User: The target is a MarR family transcriptional regulator from Halorubrum, possibly just one domain, and the binder is an antibody Fv. How does the starting design sit?

Target: MTQPFSLDEVVDIVATHEPVTAEDVDEHINLNEIELQQVENLLTIAEERGRVLKVNGKFWVMRIGKYADDIQ

Starting Fv: VH: QVQLQQSDAELVKPGASVKISCKASGYVDLRTGMHWVKQKPEQGLEWIGYIVMLFGTIKYNEKFKGKATLTADKSSSTAYMQLNSLTSEDSAVYFCKMGDYKYWGQGTTLTVSS VL: DIVMTQSQKFMSTSLGNRVSVTCKASQNIEDDLAWFQQKPGQSPKTLIYSASTRESGVPDRFTGSGSGTDFTLTINNVQSEDLAEYFCQQDFTAPWTFGGGTKLEIK

Structure prediction before any mutation:
């Protein structure tokens, strides 16, 4: 089964709703059988790429590129 | 608007350290990262790292770990970059920037000369 | 690290002409690319972000195009004030790397 959810979609959810936990992101996805672990893995990759910041267990978007200003 | 004012040019000896400042004034958003960029003639631009003053979170380009140390004073909206163990390779113009694409400091020229 | 290559180090053109500055990424960076202009003795200035979106206040004779690995900044109707160096930068993944720059001369 191909996972339809991408890193960019996770980052967009963070940008729209920051600050969010991984559980909050999972809730916004609203997909059947989406594992919290998959969301956690994507958030870890996003943090490694510099796309999100993790602060006190919550995620914030990195203000760079299309996210340099407040969300559209 | 935001204005970024950097400290004056520095002439230093090899082996020394220097601390460059970048003061933000105007409608400053401390949530936005303060980035540092190195520019050498013929070698172009290199991203050094950022500090998010609101959170104190820092990320370095691995190439500059150990060379650069980023700090900030939230109360004065001032970011600092300390450069250690200076060599001629560190001679460059250093810029701070905020809001990624919008606000750049005027640059601080560092000359490391024996 | 993602290598950004601007193969044209120098370009020469005449007033009113159209010129294109190219930038190639060493891997797919989607549209996460910015273009900067730097005039002698000045700080860089953003022209384009997200590959094709002009920063406010930038004349519409500056256009960005491309996605993936191949990107182009096009300057239409070149003016004397366009004498500058042009850099690309990717913001796809840290460290956010720059191209080597292209100096535009007007002759």
């Amino acid at each position: 089964m191909t996972q339809p959810f991408s890193l960019d979609e996770v980052v967009d959810i963070v940008a729209t709703h920051e600050p969010v936990t991984a559980e909050d992101v999972d809730e916004h996805i609203n997909l059947n059988e989406i594992e919290l672990q998959q969301v956690e893995n994507l958030l870890t990759i996003a943090e490694e790429r510099g796309r999100v910041l993790k602060v006190n267990g919550k995620f914030w978007v990195m203000r760079i590129g299309k996210y340099a200003d407040d969300i559209q | 608007q935001v204005q970024l004012q950097q400290s004056d040019a520095e002439l230093v000896k090899p082996g020394a350290s220097v601390k460059i400042s970048c003061k933000a004034s105007g409608y400053v958003d401390l949530r936005t990262g303060m980035h540092w960029v190195k520019q050498k003639p013929e070698q172009g631009l290199e991203w050094i790292g950022y500090i998010v003053m609101l959170f104190g979170t820092i990320k370095y380009n691995e190439k500059f770990k150990g060379k650069a140390t980023l700090t900030a004073d939230k109360s004065s909206s001032t970011a600092y970059m300390q450069l250690n163990s200076l060599t001629s390779e560190d001679s460059a113009v250093y810029f701070c920037k905020m809001g990624d694409y919008k606000y750049w400091g005027q640059g601080t020229t560092l000359t490391v000369s024996s | 690290d993602i290598v950004m290559t601007q193969s044209q180090k120098f370009m020469s053109t005449s007033l009113g002409n159209r010129v294109s500055v190219t930038c190639k990424a060493s891997q797919n960076i989607e549209d996460d690319l910015a273009w900067f202009q730097q005039k002698p003795g000045q700080s860089p200035k953003t022209l384009i972000y997200s590959a094709s979106t002009r920063e406010s206040g930038v004349p519409d004779r500056f256009t960005g195009s491309g996605s993936g690995t191949d990107f182009t900044l096009t300057i239409n109707n070149v003016q004397s004030e366009d004498l500058a160096e042009y850099f690309c930068q990717q913001d796809f993944t840290a460290p956010w790397t720059f191209g080597g720059g292209t100096k535009l001369e007007i002759k």

Advisor: All structures and binding effects here are computed, not measured. Numbering runs sequentially along each chain.

Heavy-chain R31 forms a salt bridge with target E18 and lies against W60 and R63. Heavy-chain Y50 and F55 cover a hydrophobic patch of target L53, V55, W60 and M62, while D100 and Y101 meet the stretch around I64 and G65. Light-chain CDR-L3 touches target R49, G50, I64 and G65.

User: Suppose the first round swaps in heavy-chain T32I and light-chain P95R. Is that an upgrade?

Advisor: No, a predicted downgrade. Neither original residue holds a steady contact. I32 now rests against target R63, while R95 finds no partner. The binder shifts, gaining salt bridges to target R49, but heavy-chain R31 loses its hydrogen bond to the target V61 backbone and Y101 loses its packing. Neither replacement can be blamed individually.

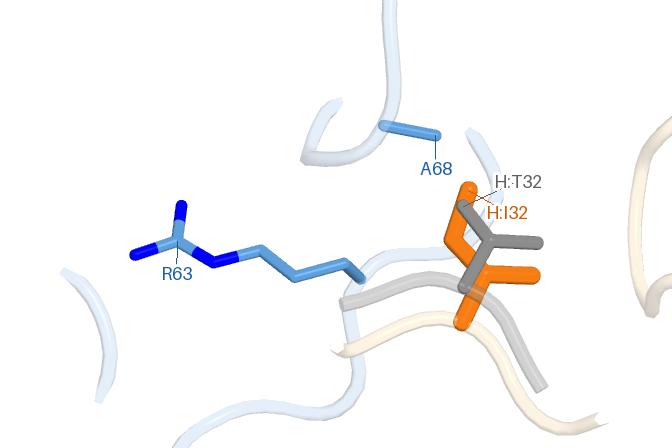
Heavy-chain T32I near target R63 and A68, with the old side chain gray, the new one orange and target residues blue. In every panel, a dashed line is a polar contact in that particular model; only those that persist from model to model count as bonds in the text.

User: With heavy-chain T32I, G33P and Y101K, is binding tighter or looser?

Advisor: Tighter, by prediction, so this becomes the baseline. I32 meets target I71, and P33 in CDR-H1 sits against M62, which glycine only grazed. K101 gives up tyrosine's contacts with target G65 and A68. In the shifted pose, heavy-chain V52 reaches target L53, and light-chain E30 and D32 pair with R49. Proline may add nonpolar surface and stiffen the loop, but the three replacements share the credit.

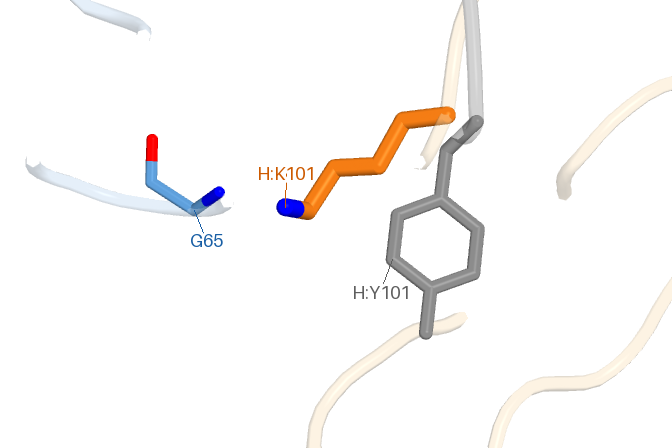
Heavy-chain Y101K beside target G65.

User: Could light-chain F92L give a tighter hold?

Advisor: No, the modelled hold is looser. This CDR-L3 phenylalanine lies against target R49 and makes a backbone hydrogen bond to it. Leucine keeps the packing, but that bond and the light-chain D32 salt bridge disappear. A flat ring may suit arginine better in this setting, though the cause is uncertain.

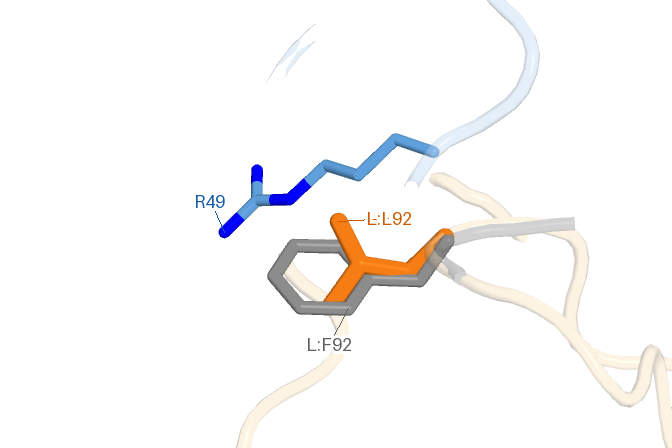
Light-chain F92L beside target R49.

User: Do heavy-chain Y27F, D100F and Y103A make a weaker or stronger partner?

Advisor: Far weaker, the predictions suggest. In the baseline, Y27 touches target Q72, D100 in CDR-H3 contacts I64 and hydrogen-bonds to the G65 backbone, and Y103 has no steady partner. The variant has no reliable pose. A bulky ring at position 100 might crowd the target loop, but this round cannot separate the replacements.

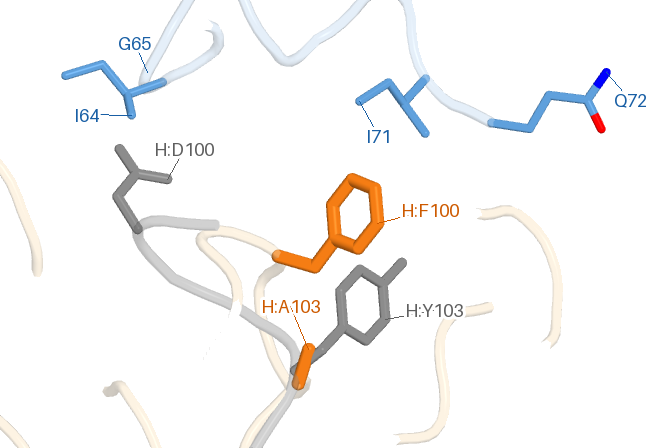
Heavy-chain D100F and Y103A on the earlier pose, with target I64, G65, I71 and Q72.

User: Up, down or flat: binding after heavy-chain P33R and light-chain F92V?

Advisor: Sharply down in the prediction. P33's contact with target M62 and F92's with R49 are both at stake, and no trustworthy pose emerges. A long, charged arginine plausibly fits poorly against methionine, though valine's missing ring may also contribute.

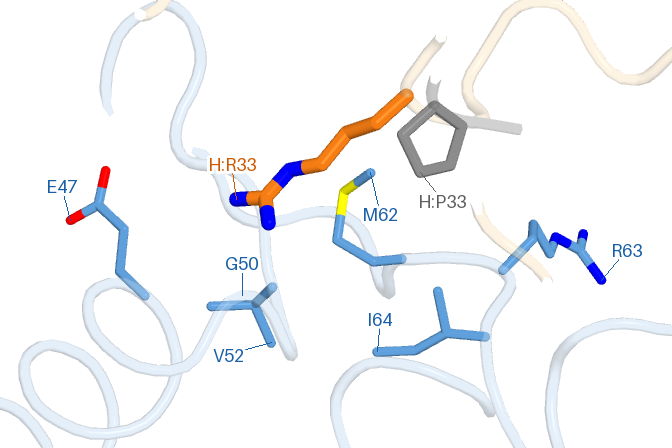
Heavy-chain P33R among target E47, G50, V52, M62, R63 and I64.

User: Rate heavy-chain D100W with light-chain F92D and W96T as positive, negative or null for affinity.

Advisor: Strongly negative, as computed, with no dependable placement. The original residues touch target I64 and G65, R49, and G50 respectively. Adding bulk at the first site while stripping two aromatic rings from CDR-L3 probably spoils the fit, though individual effects are unknown.

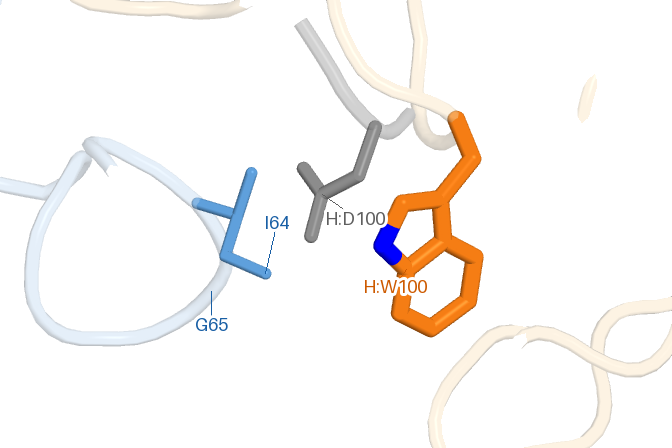
Heavy-chain D100W on the earlier pose, near target I64 and G65.

User: Would heavy-chain K101R be an upgrade?

Advisor: No, it is a modelled downgrade. Lysine has no steady partner, whereas arginine touches target A68 and hydrogen-bonds to its backbone. However, heavy-chain D29 loses its salt bridge to target R63, heavy-chain R31 its bond to V61, and light-chain E30 its bridge to R49. The new contacts seem not to repay those losses.

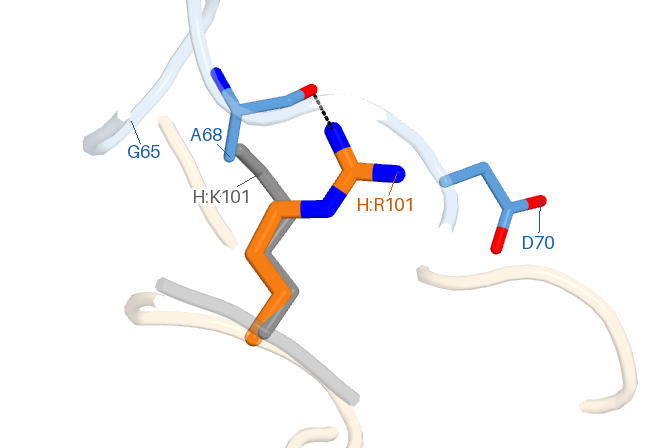
Heavy-chain K101R near target G65, A68 and D70.

User: Does heavy-chain T57V bind more tightly or more loosely than the baseline?

Advisor: More tightly, the calculation says, and it is carried forward. Threonine in CDR-H2 rests on target L53, while valine only brushes L53, K54 and V55. Heavy-chain Y27 and I32 also let go of the target's tail. The contacts don't explain the gain, although trading a hydroxyl for a methyl may suit this hydrophobic strand.

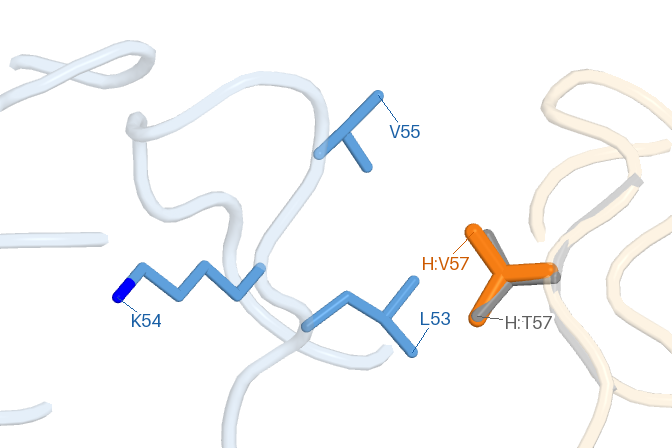
Heavy-chain T57V beside target L53, K54 and V55.

User: Could heavy-chain L54E and I58A tighten the hold?

Advisor: Yes, a tighter hold is predicted, and both join the baseline. Neither CDR-H2 position steadily touches the target, before or after. Elsewhere, heavy-chain V57 settles against target V55, and light-chain A94 gains a backbone hydrogen bond with E48. The benefit is presumably indirect, perhaps through loop shape.

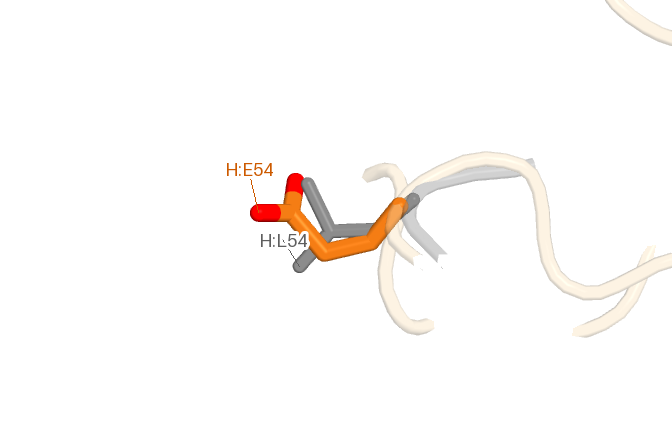
Heavy-chain L54E, with no target residue close enough to draw.

User: Is the variant with heavy-chain P33A and light-chain P95R a weaker or stronger partner?

Advisor: Much weaker, according to the model. P33 lies against target M62 and I64, but alanine scarcely reaches M62. Position 95 has no steady contact either way. The pose moves, costing the V57 contact with target V55 and backbone bonds to target G65 and E48. Either proline could be maintaining a useful loop shape.

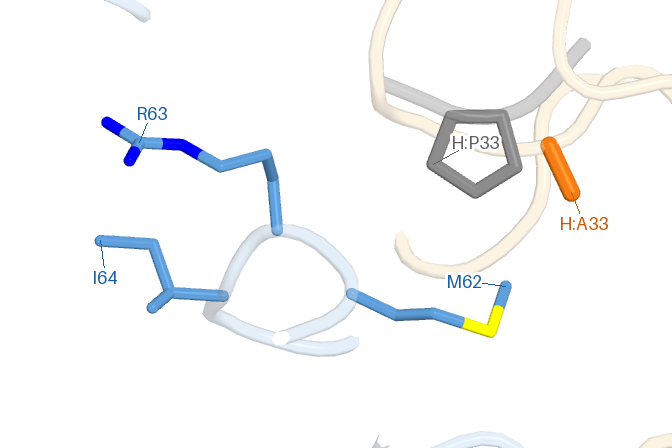
Heavy-chain P33A near target M62, R63 and I64.

User: Up, down or flat after light-chain D32M?

Advisor: Flat, as predicted binding goes, so the baseline stays. Methionine in CDR-L1 forfeits the salt bridge to target R49, and light-chain F92 loses its hydrogen bond there. Those bonds look dispensable, perhaps because light-chain E30 still supplies an opposing charge.

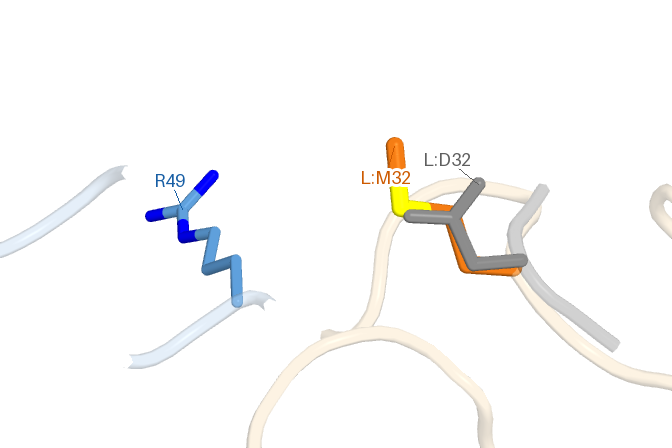
Light-chain D32M beside target R49.

User: How do heavy-chain D100A and light-chain F92I rate for affinity?

Advisor: Negative, on the computed evidence. Alanine loses aspartate's contacts with target I64 and G65. Isoleucine still touches target R49, but the backbone hydrogen bond and light-chain D32 salt bridge go. Reduced packing at position 100 or the missing ring could be responsible.

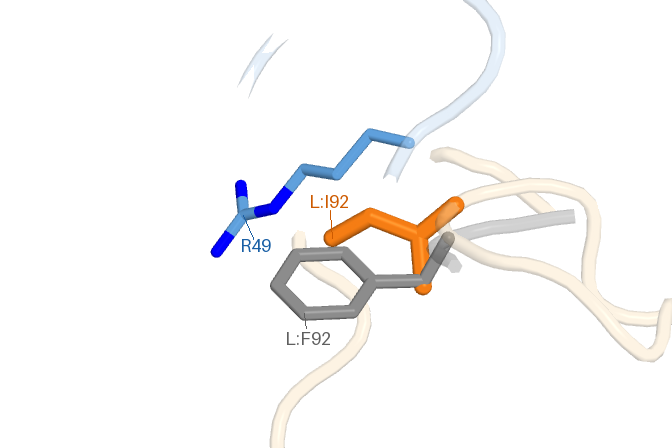
Light-chain F92I beside target R49.

User: Suppose heavy-chain D29R and Y50R go in. An upgrade?

Advisor: No, the prediction is more of a wash. Position 29 trades its salt bridge with target R63 for a bridge and backbone hydrogen bond with D69. R50 only skims target L53 and M62, which tyrosine covers. A gain may offset a loss, or both may matter little.

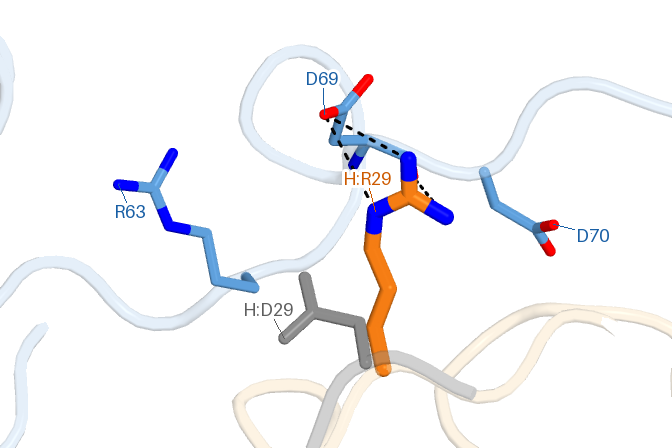
Heavy-chain D29R near target R63, D69 and D70.

User: Tighter or looser with heavy-chain I32T?

Advisor: Neither; it is expected to bind about as well. Both side chains merely graze target R63, so the isoleucine introduced earlier seems to contribute little in this baseline.

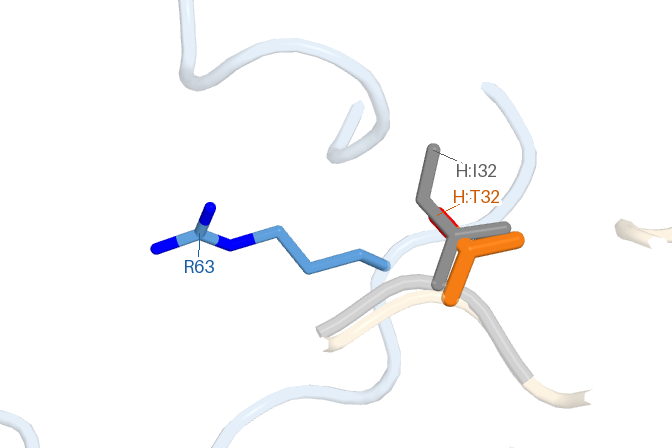
Heavy-chain I32T beside target R63.

User: Could heavy-chain I32T and D100Q with light-chain F92L give a tighter hold?

Advisor: No, the predicted hold stays similar. T32 again grazes target R63. Q100 keeps the I64 contact without the G65 hydrogen bond. L92 stays against target R49, with the same two bonds lost as before. Since F92L alone hurts in an earlier baseline, its cost apparently depends on context or is offset here.

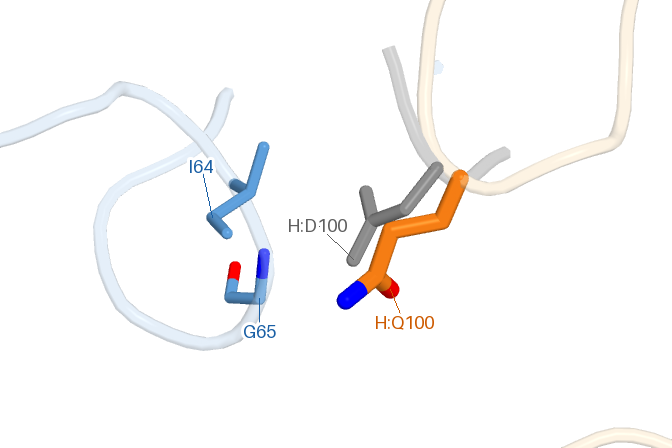
Heavy-chain D100Q near target I64 and G65.

User: Which design comes out best?

Advisor: The one carrying heavy-chain T32I, G33P, L54E, T57V, I58A and Y101K, with the light chain unchanged. Its predicted binding is far better than the start's, and its modelled interface is confident.

Final Fv: VH: QVQLQQSDAELVKPGASVKISCKASGYVDLRIPMHWVKQKPEQGLEWIGYIVMEFGVAKYNEKFKGKATLTADKSSSTAYMQLNSLTSEDSAVYFCKMGDKKYWGQGTTLTVSS VL: DIVMTQSQKFMSTSLGNRVSVTCKASQNIEDDLAWFQQKPGQSPKTLIYSASTRESGVPDRFTGSGSGTDFTLTINNVQSEDLAEYFCQQDFTAPWTFGGGTKLEIK

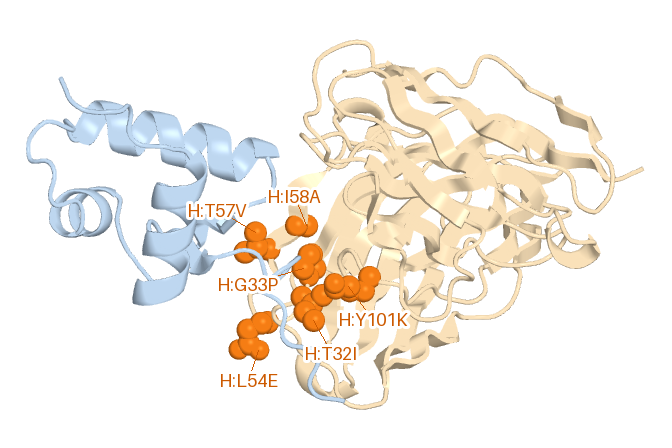
The final complex, with the target pale blue, the binder pale orange and side chains that differ from the start as orange spheres.

User: What does this target want from a binder?

Advisor: The predictions favor nonpolar cover for target L53, V55, W60, M62 and I64, supplied by heavy-chain P33, Y50, V52, F55 and V57. Heavy-chain R31 provides a positive partner for target E18, though R31, V52 and F55 are never varied. Heavy-chain position 100 seems to suit a medium-sized polar residue against target I64. Around target R49 and G50, the favored arrangement is aromatic light-chain F92 and W96 with an acidic neighbor such as E30, while the D32 salt bridge appears optional.

The predictions discourage arginine at heavy-chain 101. They also argue against bulky rings at heavy-chain 100 and against replacing heavy-chain P33 or light-chain P95, although those replacements appear only in combinations.